# Mutations in a nanobody against a Romboutsia maritimum PH domain-containing protein

The target is a PH domain-containing protein from Romboutsia maritimum, possibly one domain of it. The site consists mainly of β-strands, with adjoining loops and part of a helix. All structures and binding effects here are inferred by computation, not observed.

Target sequence: MRKNTIVLKYKNEHSSTFKKSEIMNFEELKDWVESILNGKHTIENMIIKFAGRPKMVLVDRSEIRQIEILETRQIDVLV

Starting nanobody: QVQLVESGGGPVEAGGSLRLSCAASGRTSERPYYAWFRQAPGKEREFLSVLNFRDGSTSIADSVKGRFTMSRDPAKITVYLQMNGLKPEDTAVYYCAAAGRRNGAVTMDDSPRTDWGQGTQVTVSS

Co-folded model of the target and the binder:
């Protein structure tokens, strides 16, 4: 399963979309959101670092209303 | 808008310590999140640490965890970066940034919604 896009929907009806190709620490972000969805203990905030530019986004777990983890429908024909 | 003035940089020998300060003034209540970044020559600006000034909670990048600590003095509206065990690869210009929450998240970038200081040079000699 290839999970390459994460959508965080906030309590104020806005959302952020993070694509694997744009995010330096995408696997850390994915692990963090999966832990929330599985009801595991997680740290309160997550720092999301963008590749190729000086941008960071801080998200608090308490601001999140809904999480979507999306995958590209990719037929993996690797040999 | 928040005005930010960094200080405390300078030359230091490897293994040494420095404490950077970032004094904030202006509309500080609108932008309660403070961060430290650094930029080494020829490299992209790197996130180091962020602090919520309202409660003092912090988060720090794995690359400097255990060596760098971020803190605040609420009486002075000042944040600090304590840097221990300095290495030559820590040589960089260190920047303070301030931002507020917008649309559910806190973003620090090169837009006008982020205030940046002028930077302070840290040079670690071996």

Initially, the nanobody's CDR3 loop pairs with a target strand through backbone hydrogen bonds, while framework Phe47 lies against target Ile47 and Met56. Each mutant is made from, and compared with, the parent sequence, the best design so far. Residues belong to the nanobody unless marked as the target's.

## Asparagine 52 to aspartate, alanine 99 to threonine, alanine 105 to proline, threonine 114 to valine

Ala105 grazes target Tyr10 and Val57 through Val59; the others lack steady contacts. These mutations are predicted to weaken binding greatly. No reliable complex emerges, leaving the cause unclear.

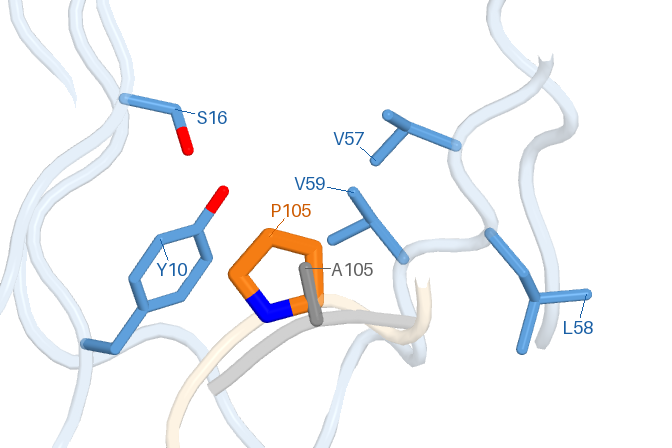
Alanine 105 (gray, old) to proline (orange, new), with target Tyr10 and Val57 (blue). These views use one predicted model apiece and draw its polar contacts as dashes; the description keeps to bonds found in a majority of the models.

## Asparagine 103, valine 106 and methionine 108 to threonine

Asn103 hydrogen-bonds to target His14, while Val106 and Met108 pair with the backbones of target Leu58 and Met56. Swap in the threonines and the nanobody ends up a far weaker predicted binder. Its placement is uncertain; small polar side chains may suit this hydrophobic strand poorly.

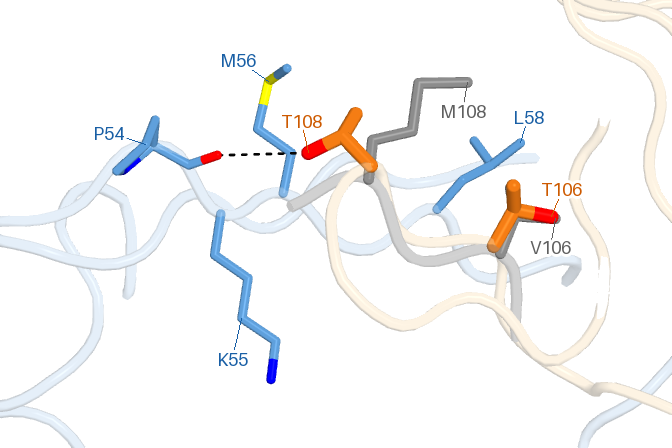
Valine 106 and methionine 108 to threonine, with target Met56 and Leu58.

## Glycine 104 to alanine, threonine 107 to asparagine, aspartate 109 to leucine

Gly104 brushes target Tyr10, Asn12 and Glu63. Thr107 rests on target Lys55 and Val57, and Asp109 on that lysine. Modelled target engagement is sharply reduced. No dependable pose results, perhaps because position 104 has little room for a side chain.

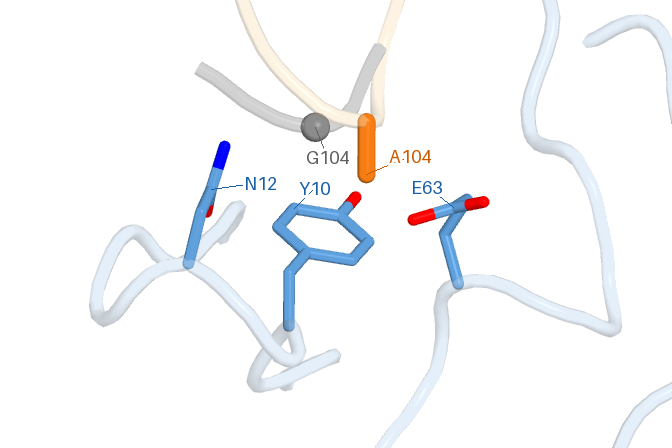
Glycine 104 to alanine, with target Tyr10, Asn12 and Glu63.

## Arginine 101 to leucine, glycine 104 to arginine, methionine 108 to asparagine

Arg101 forms a salt bridge with target Asp60, Gly104 skims target Tyr10, and Met108 lies against target Met56. Computed for this mutant: far weaker binding. The complex is unresolved; lost charge pairing, crowding and lost hydrophobic contact could all contribute.

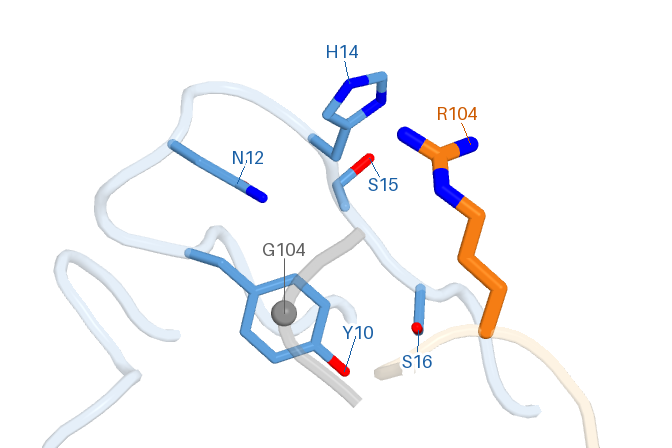
Glycine 104 to arginine, overlaid on the parent's pose, with target Tyr10 and His14.

## Valine 50 to leucine, arginine 101 to tyrosine, alanine 105 to proline

Val50 contacts target Ile47, Arg101 pairs with target Asp60, and Ala105 grazes the strand. The mutations are predicted to weaken binding. Leu50 reaches target Leu58, and Pro105 target Tyr10 and Val57, but Tyr101 has no steady partner and Asn103 loses its hydrogen bond. The new packing apparently cannot replace those polar contacts.

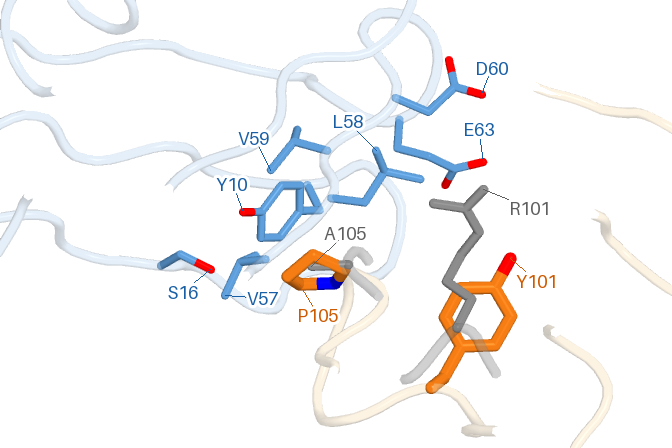
Alanine 105 to proline and arginine 101 to tyrosine, with target Val57 and Asp60.

## Proline 32 to arginine, asparagine 103 to glycine, valine 106 to tyrosine, methionine 108 to leucine

Pro32, in CDR1, has no steady partner; Asn103 contacts target His14, and Val106 and Met108 hold the strand. Swap these in and the nanobody ends up a stronger predicted binder, becoming the parent sequence. Arg32 takes over Arg101's salt bridge to target Asp60, which also hydrogen-bonds with Tyr33. The Gly103 backbone bonds to target Asn12, while Tyr106 and Leu108 keep the strand pairing and both contact target Leu58. Polar contacts around an intact hydrophobic center plausibly explain the gain.

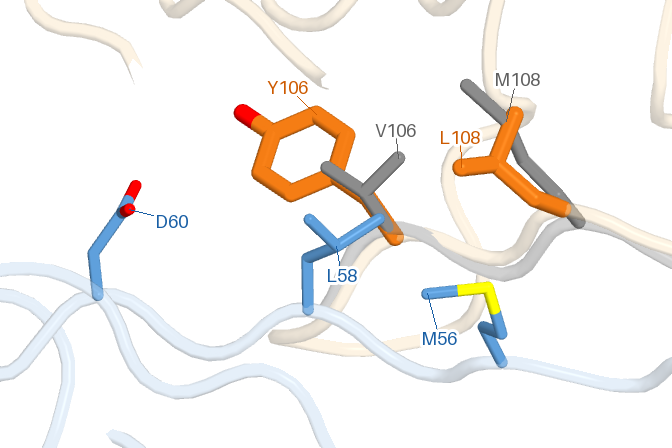
Methionine 108 to leucine and valine 106 to tyrosine, with target Met56 and Leu58.

## Aspartate 55 to glycine, alanine 105 to glutamate, threonine 107 to valine

Asp55 makes no steady contact, and Ala105 and Thr107 only skim the strand. Predicted engagement improves, and this mutant becomes the parent sequence. Glu105 hydrogen-bonds to target Ser16 and lies against target Val57, whereas Gly55 and Val107 add no contacts. Target Glu63 gains a salt bridge with Arg32 and a hydrogen bond with Tyr106. This wider polar network probably helps.

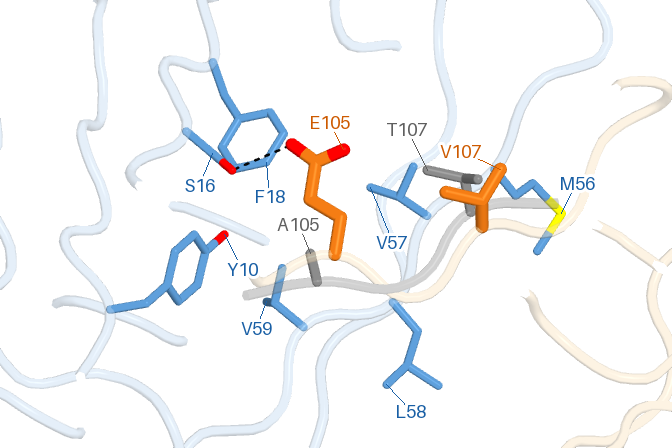
Alanine 105 to glutamate and threonine 107 to valine, with target Ser16 and Val57.

## Serine 59 to glycine, glutamate 105 to proline, leucine 108 to asparagine

Ser59 brushes target Asn45, Glu105 bonds to target Ser16, and Leu108 pairs with target Met56. Computed binding is much weaker. No trustworthy pose remains, possibly because the serine bond and a hydrophobic side chain go together.

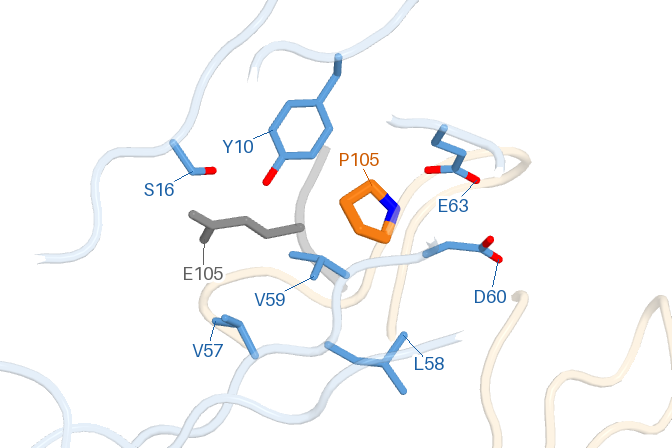
Glutamate 105 to proline, overlaid on the parent's pose, with target Ser16 and Val57.

## Arginine 32 to proline, glycine 103 to asparagine, glutamate 105 to isoleucine

Arg32 bridges target Asp60 and Glu63; Gly103 and Glu105 bond to target Asn12 and Ser16, respectively. These mutations are predicted to weaken binding severely. Asn103 keeps the backbone bond and Ile105 meets target Tyr10 and Val57, but Pro32 is disengaged and Arg101 loses its bridge to target Glu63. Lost charge pairing is a likely cause.

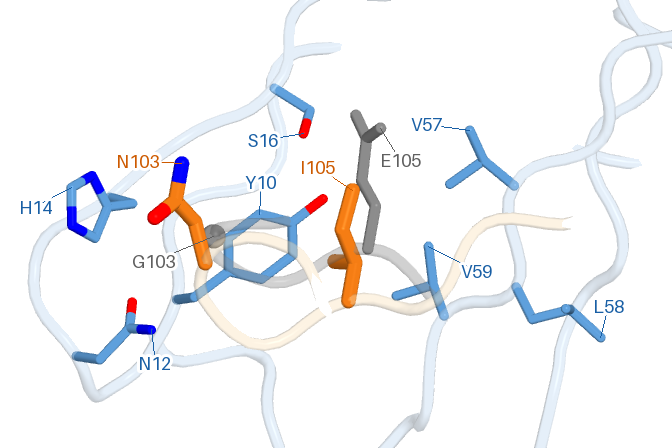
Glutamate 105 to isoleucine and glycine 103 to asparagine, with target Tyr10 and Asn12.

## Tyrosine 33 to arginine, arginine 102 to tyrosine, tyrosine 106 to phenylalanine

Tyr33 and Tyr106 both lie on target Leu58, hydrogen-bonding to target Asp60 and Glu63, respectively. Arg102 sits near the like-charged target Lys55. Swap these in and the nanobody ends up a weaker predicted binder. Arg33 bridges to target Asp60 but leaves the leucine, Tyr102 finds no partner, and target Glu63 loses its bonds to positions 32 and 106. The original tyrosines may help by combining packing with hydrogen bonding.

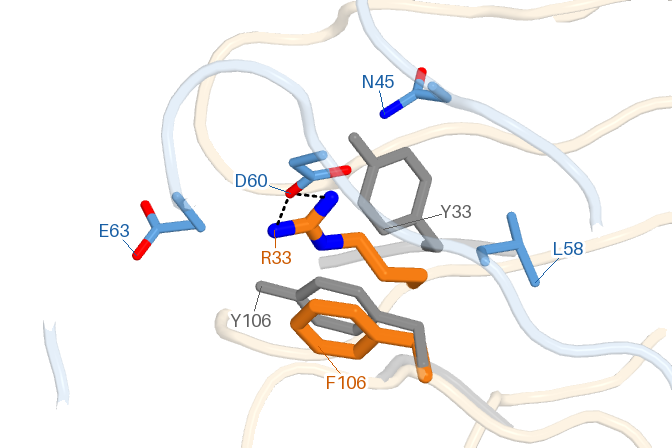
Tyrosine 106 to phenylalanine and tyrosine 33 to arginine, with target Leu58, Asp60 and Glu63.

## Arginine 32 to lysine, glycine 103 to isoleucine, glycine 104 to lysine, leucine 108 to phenylalanine

Arg32 bridges both target acids, the glycines adjoin target Asn12, and Leu108 pairs with the strand. Modelled engagement falls steeply. Ile103 contacts target His14, Lys104 target Tyr10, and Phe108 target Ile47 and Leu58. However, Lys32 bridges only target Asp60, and Tyr106 leaves target Glu63, suggesting that the added bulk displaces the loop.

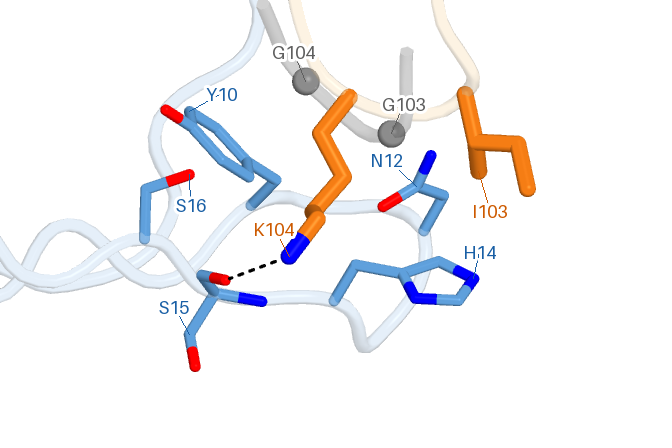
Glycine 104 to lysine and glycine 103 to isoleucine, with target Tyr10 and His14.

## Arginine 32 to threonine, arginine 102 to serine, tyrosine 106 to leucine, leucine 108 to tryptophan

Arg32 and Tyr106 share target Glu63, Arg102 neighbors target Lys55, and Leu108 holds target Met56. Computed for this mutant: far weaker binding. Leu106 and Trp108 preserve the strand pairing, but Thr32 and Ser102 lack partners and Arg101 loses its salt bridge. Strand pairing alone seems insufficient.

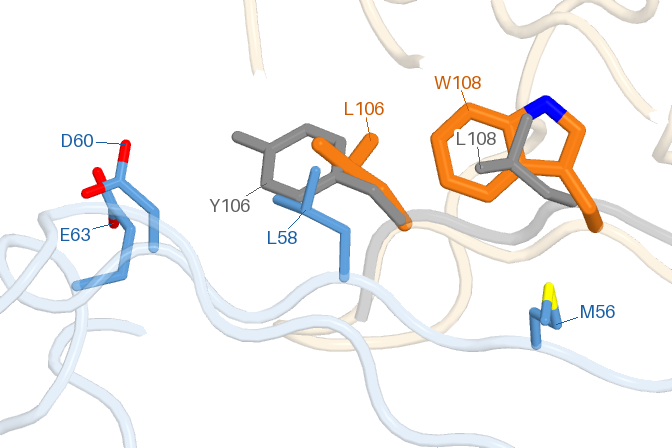
Tyrosine 106 to leucine and leucine 108 to tryptophan, with target Met56 and Leu58.

## Tyrosine 33 to valine, valine 50 to leucine, arginine 101 to serine, leucine 108 to arginine

Tyr33 and Val50 cover target Leu58, Arg101 bridges to target Glu63, and Leu108 pairs with target Met56. The mutations are predicted to weaken binding greatly. The pose is unreliable; removing a ring and a salt bridge while placing charge beside hydrophobic residues may be responsible.

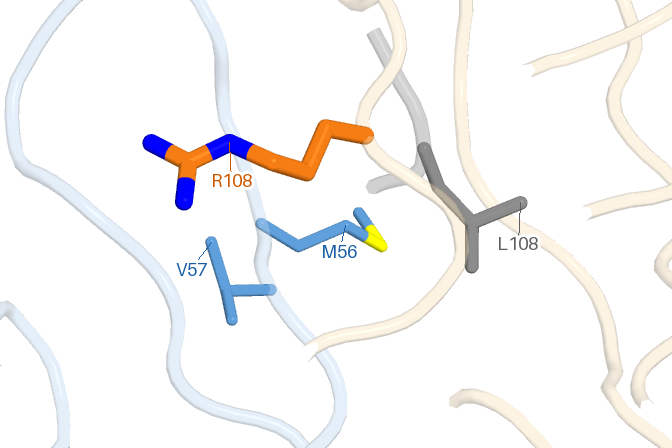
Leucine 108 to arginine, with target Met56 and Val57.

## Arginine 32 to lysine, arginine 101 to lysine, valine 107 to tyrosine

The arginines engage the target's acidic pair, while Val107 grazes target Met56 and Val57. Swap these in and the nanobody ends up a stronger predicted binder, carried forward as the parent sequence. The lysines keep the salt bridges, Tyr107 lies across target Lys55 and Val57, and Arg102 no longer approaches that lysine. Asn52 also gains contact with target Glu44. Broader packing and less repulsion probably contribute.

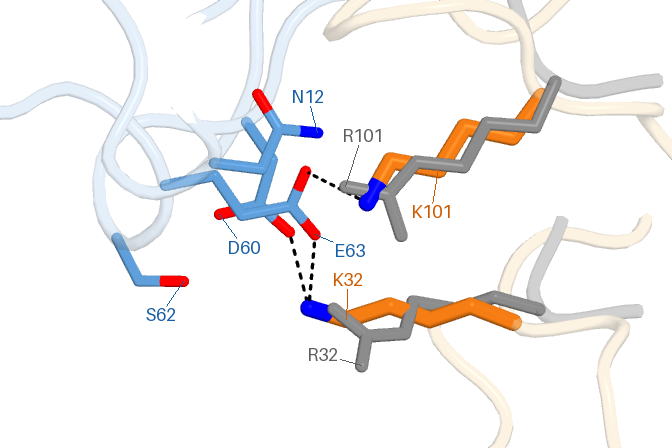
Arginines 32 and 101 to lysine, with target Asp60 and Glu63.

## Lysine 32 to arginine, glutamate 105 to leucine, aspartate 109 to asparagine

Lys32 bridges both target acids, Glu105 bonds to target Ser16 and Lys55, and Asp109 to the target Met56 backbone. Predicted engagement is comparable to that of the parent sequence, which is retained. Arg32 bridges only target Asp60, Leu105 meets target Phe18 and Val57, and Asn109 bonds to the backbones of target Pro54 and Met56. New packing may offset the lost polar contacts.

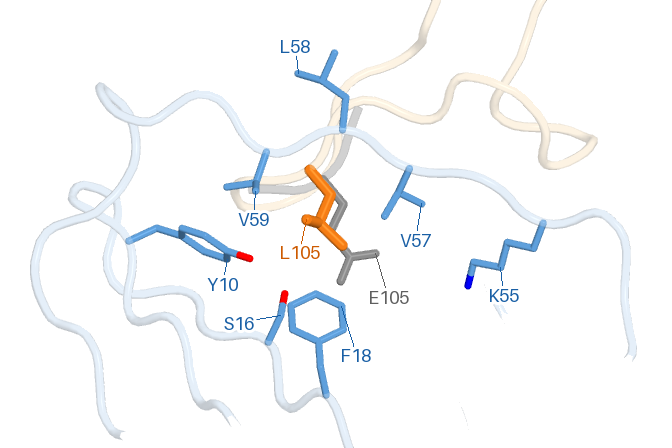
Glutamate 105 to leucine, with target Ser16, Phe18 and Val57.

## Tyrosine 33 to leucine, glycine 103 to glutamate, glycine 104 to leucine, aspartate 109 to serine

Tyr33 contacts target Asn45, Leu58 and Asp60; Gly103 bonds to target Asn12, Gly104 skims target Tyr10, and Asp109 contacts target Lys55 and Met56. Computed binding is far weaker. No credible complex forms, possibly reflecting a crowded loop and the missing tyrosine.

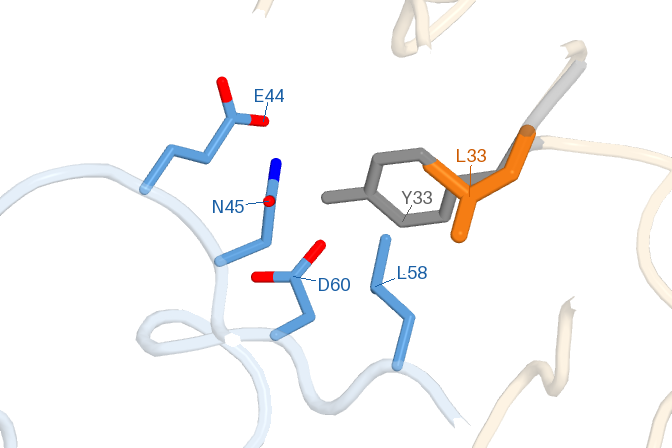
Tyrosine 33 to leucine, overlaid on the parent's pose, with target Leu58 and Asp60.

## The resulting design

The best design, predicted to bind far better than the start and with a confidently modelled interface, carries Lys32, Gly55, Lys101, Gly103, Glu105, Tyr106, Tyr107 and Leu108.

Final sequence: QVQLVESGGGPVEAGGSLRLSCAASGRTSERKYYAWFRQAPGKEREFLSVLNFRGGSTSIADSVKGRFTMSRDPAKITVYLQMNGLKPEDTAVYYCAAAGKRGGEYYLDDSPRTDWGQGTQVTVSS

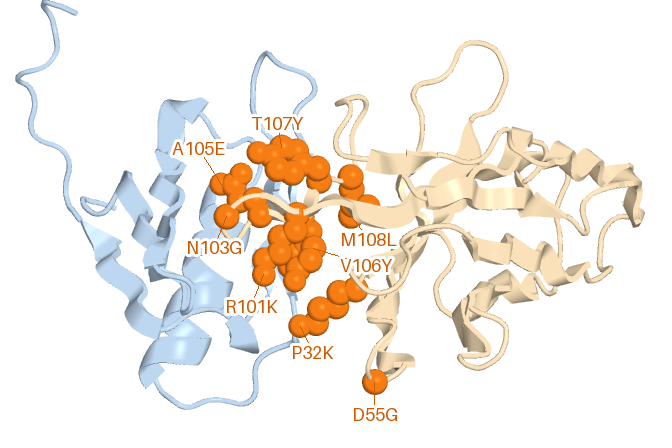
The final complex, with the target pale blue, the nanobody pale orange and mutated side chains as orange spheres.

No mutation is tested alone, so individual preferences remain inferences. The predictions favor backbone pairing with target Leu58 and Met56 through positions 106 and 108, with tyrosine at 106 and a moderately sized hydrophobic residue at 108. They favor positive side chains at 32 and 101 facing target Asp60 and Glu63, supported by Tyr33 and Tyr106, which hydrogen-bond to those acids while covering target Leu58. Tyrosine suits position 107, glycine suits 103 and 104, and position 105 accommodates glutamate or, alongside other changes, leucine. They disfavor side chains at 104, polar or charged residues at 108, replacing Tyr33, and leaving the target's acidic pair without positive partners.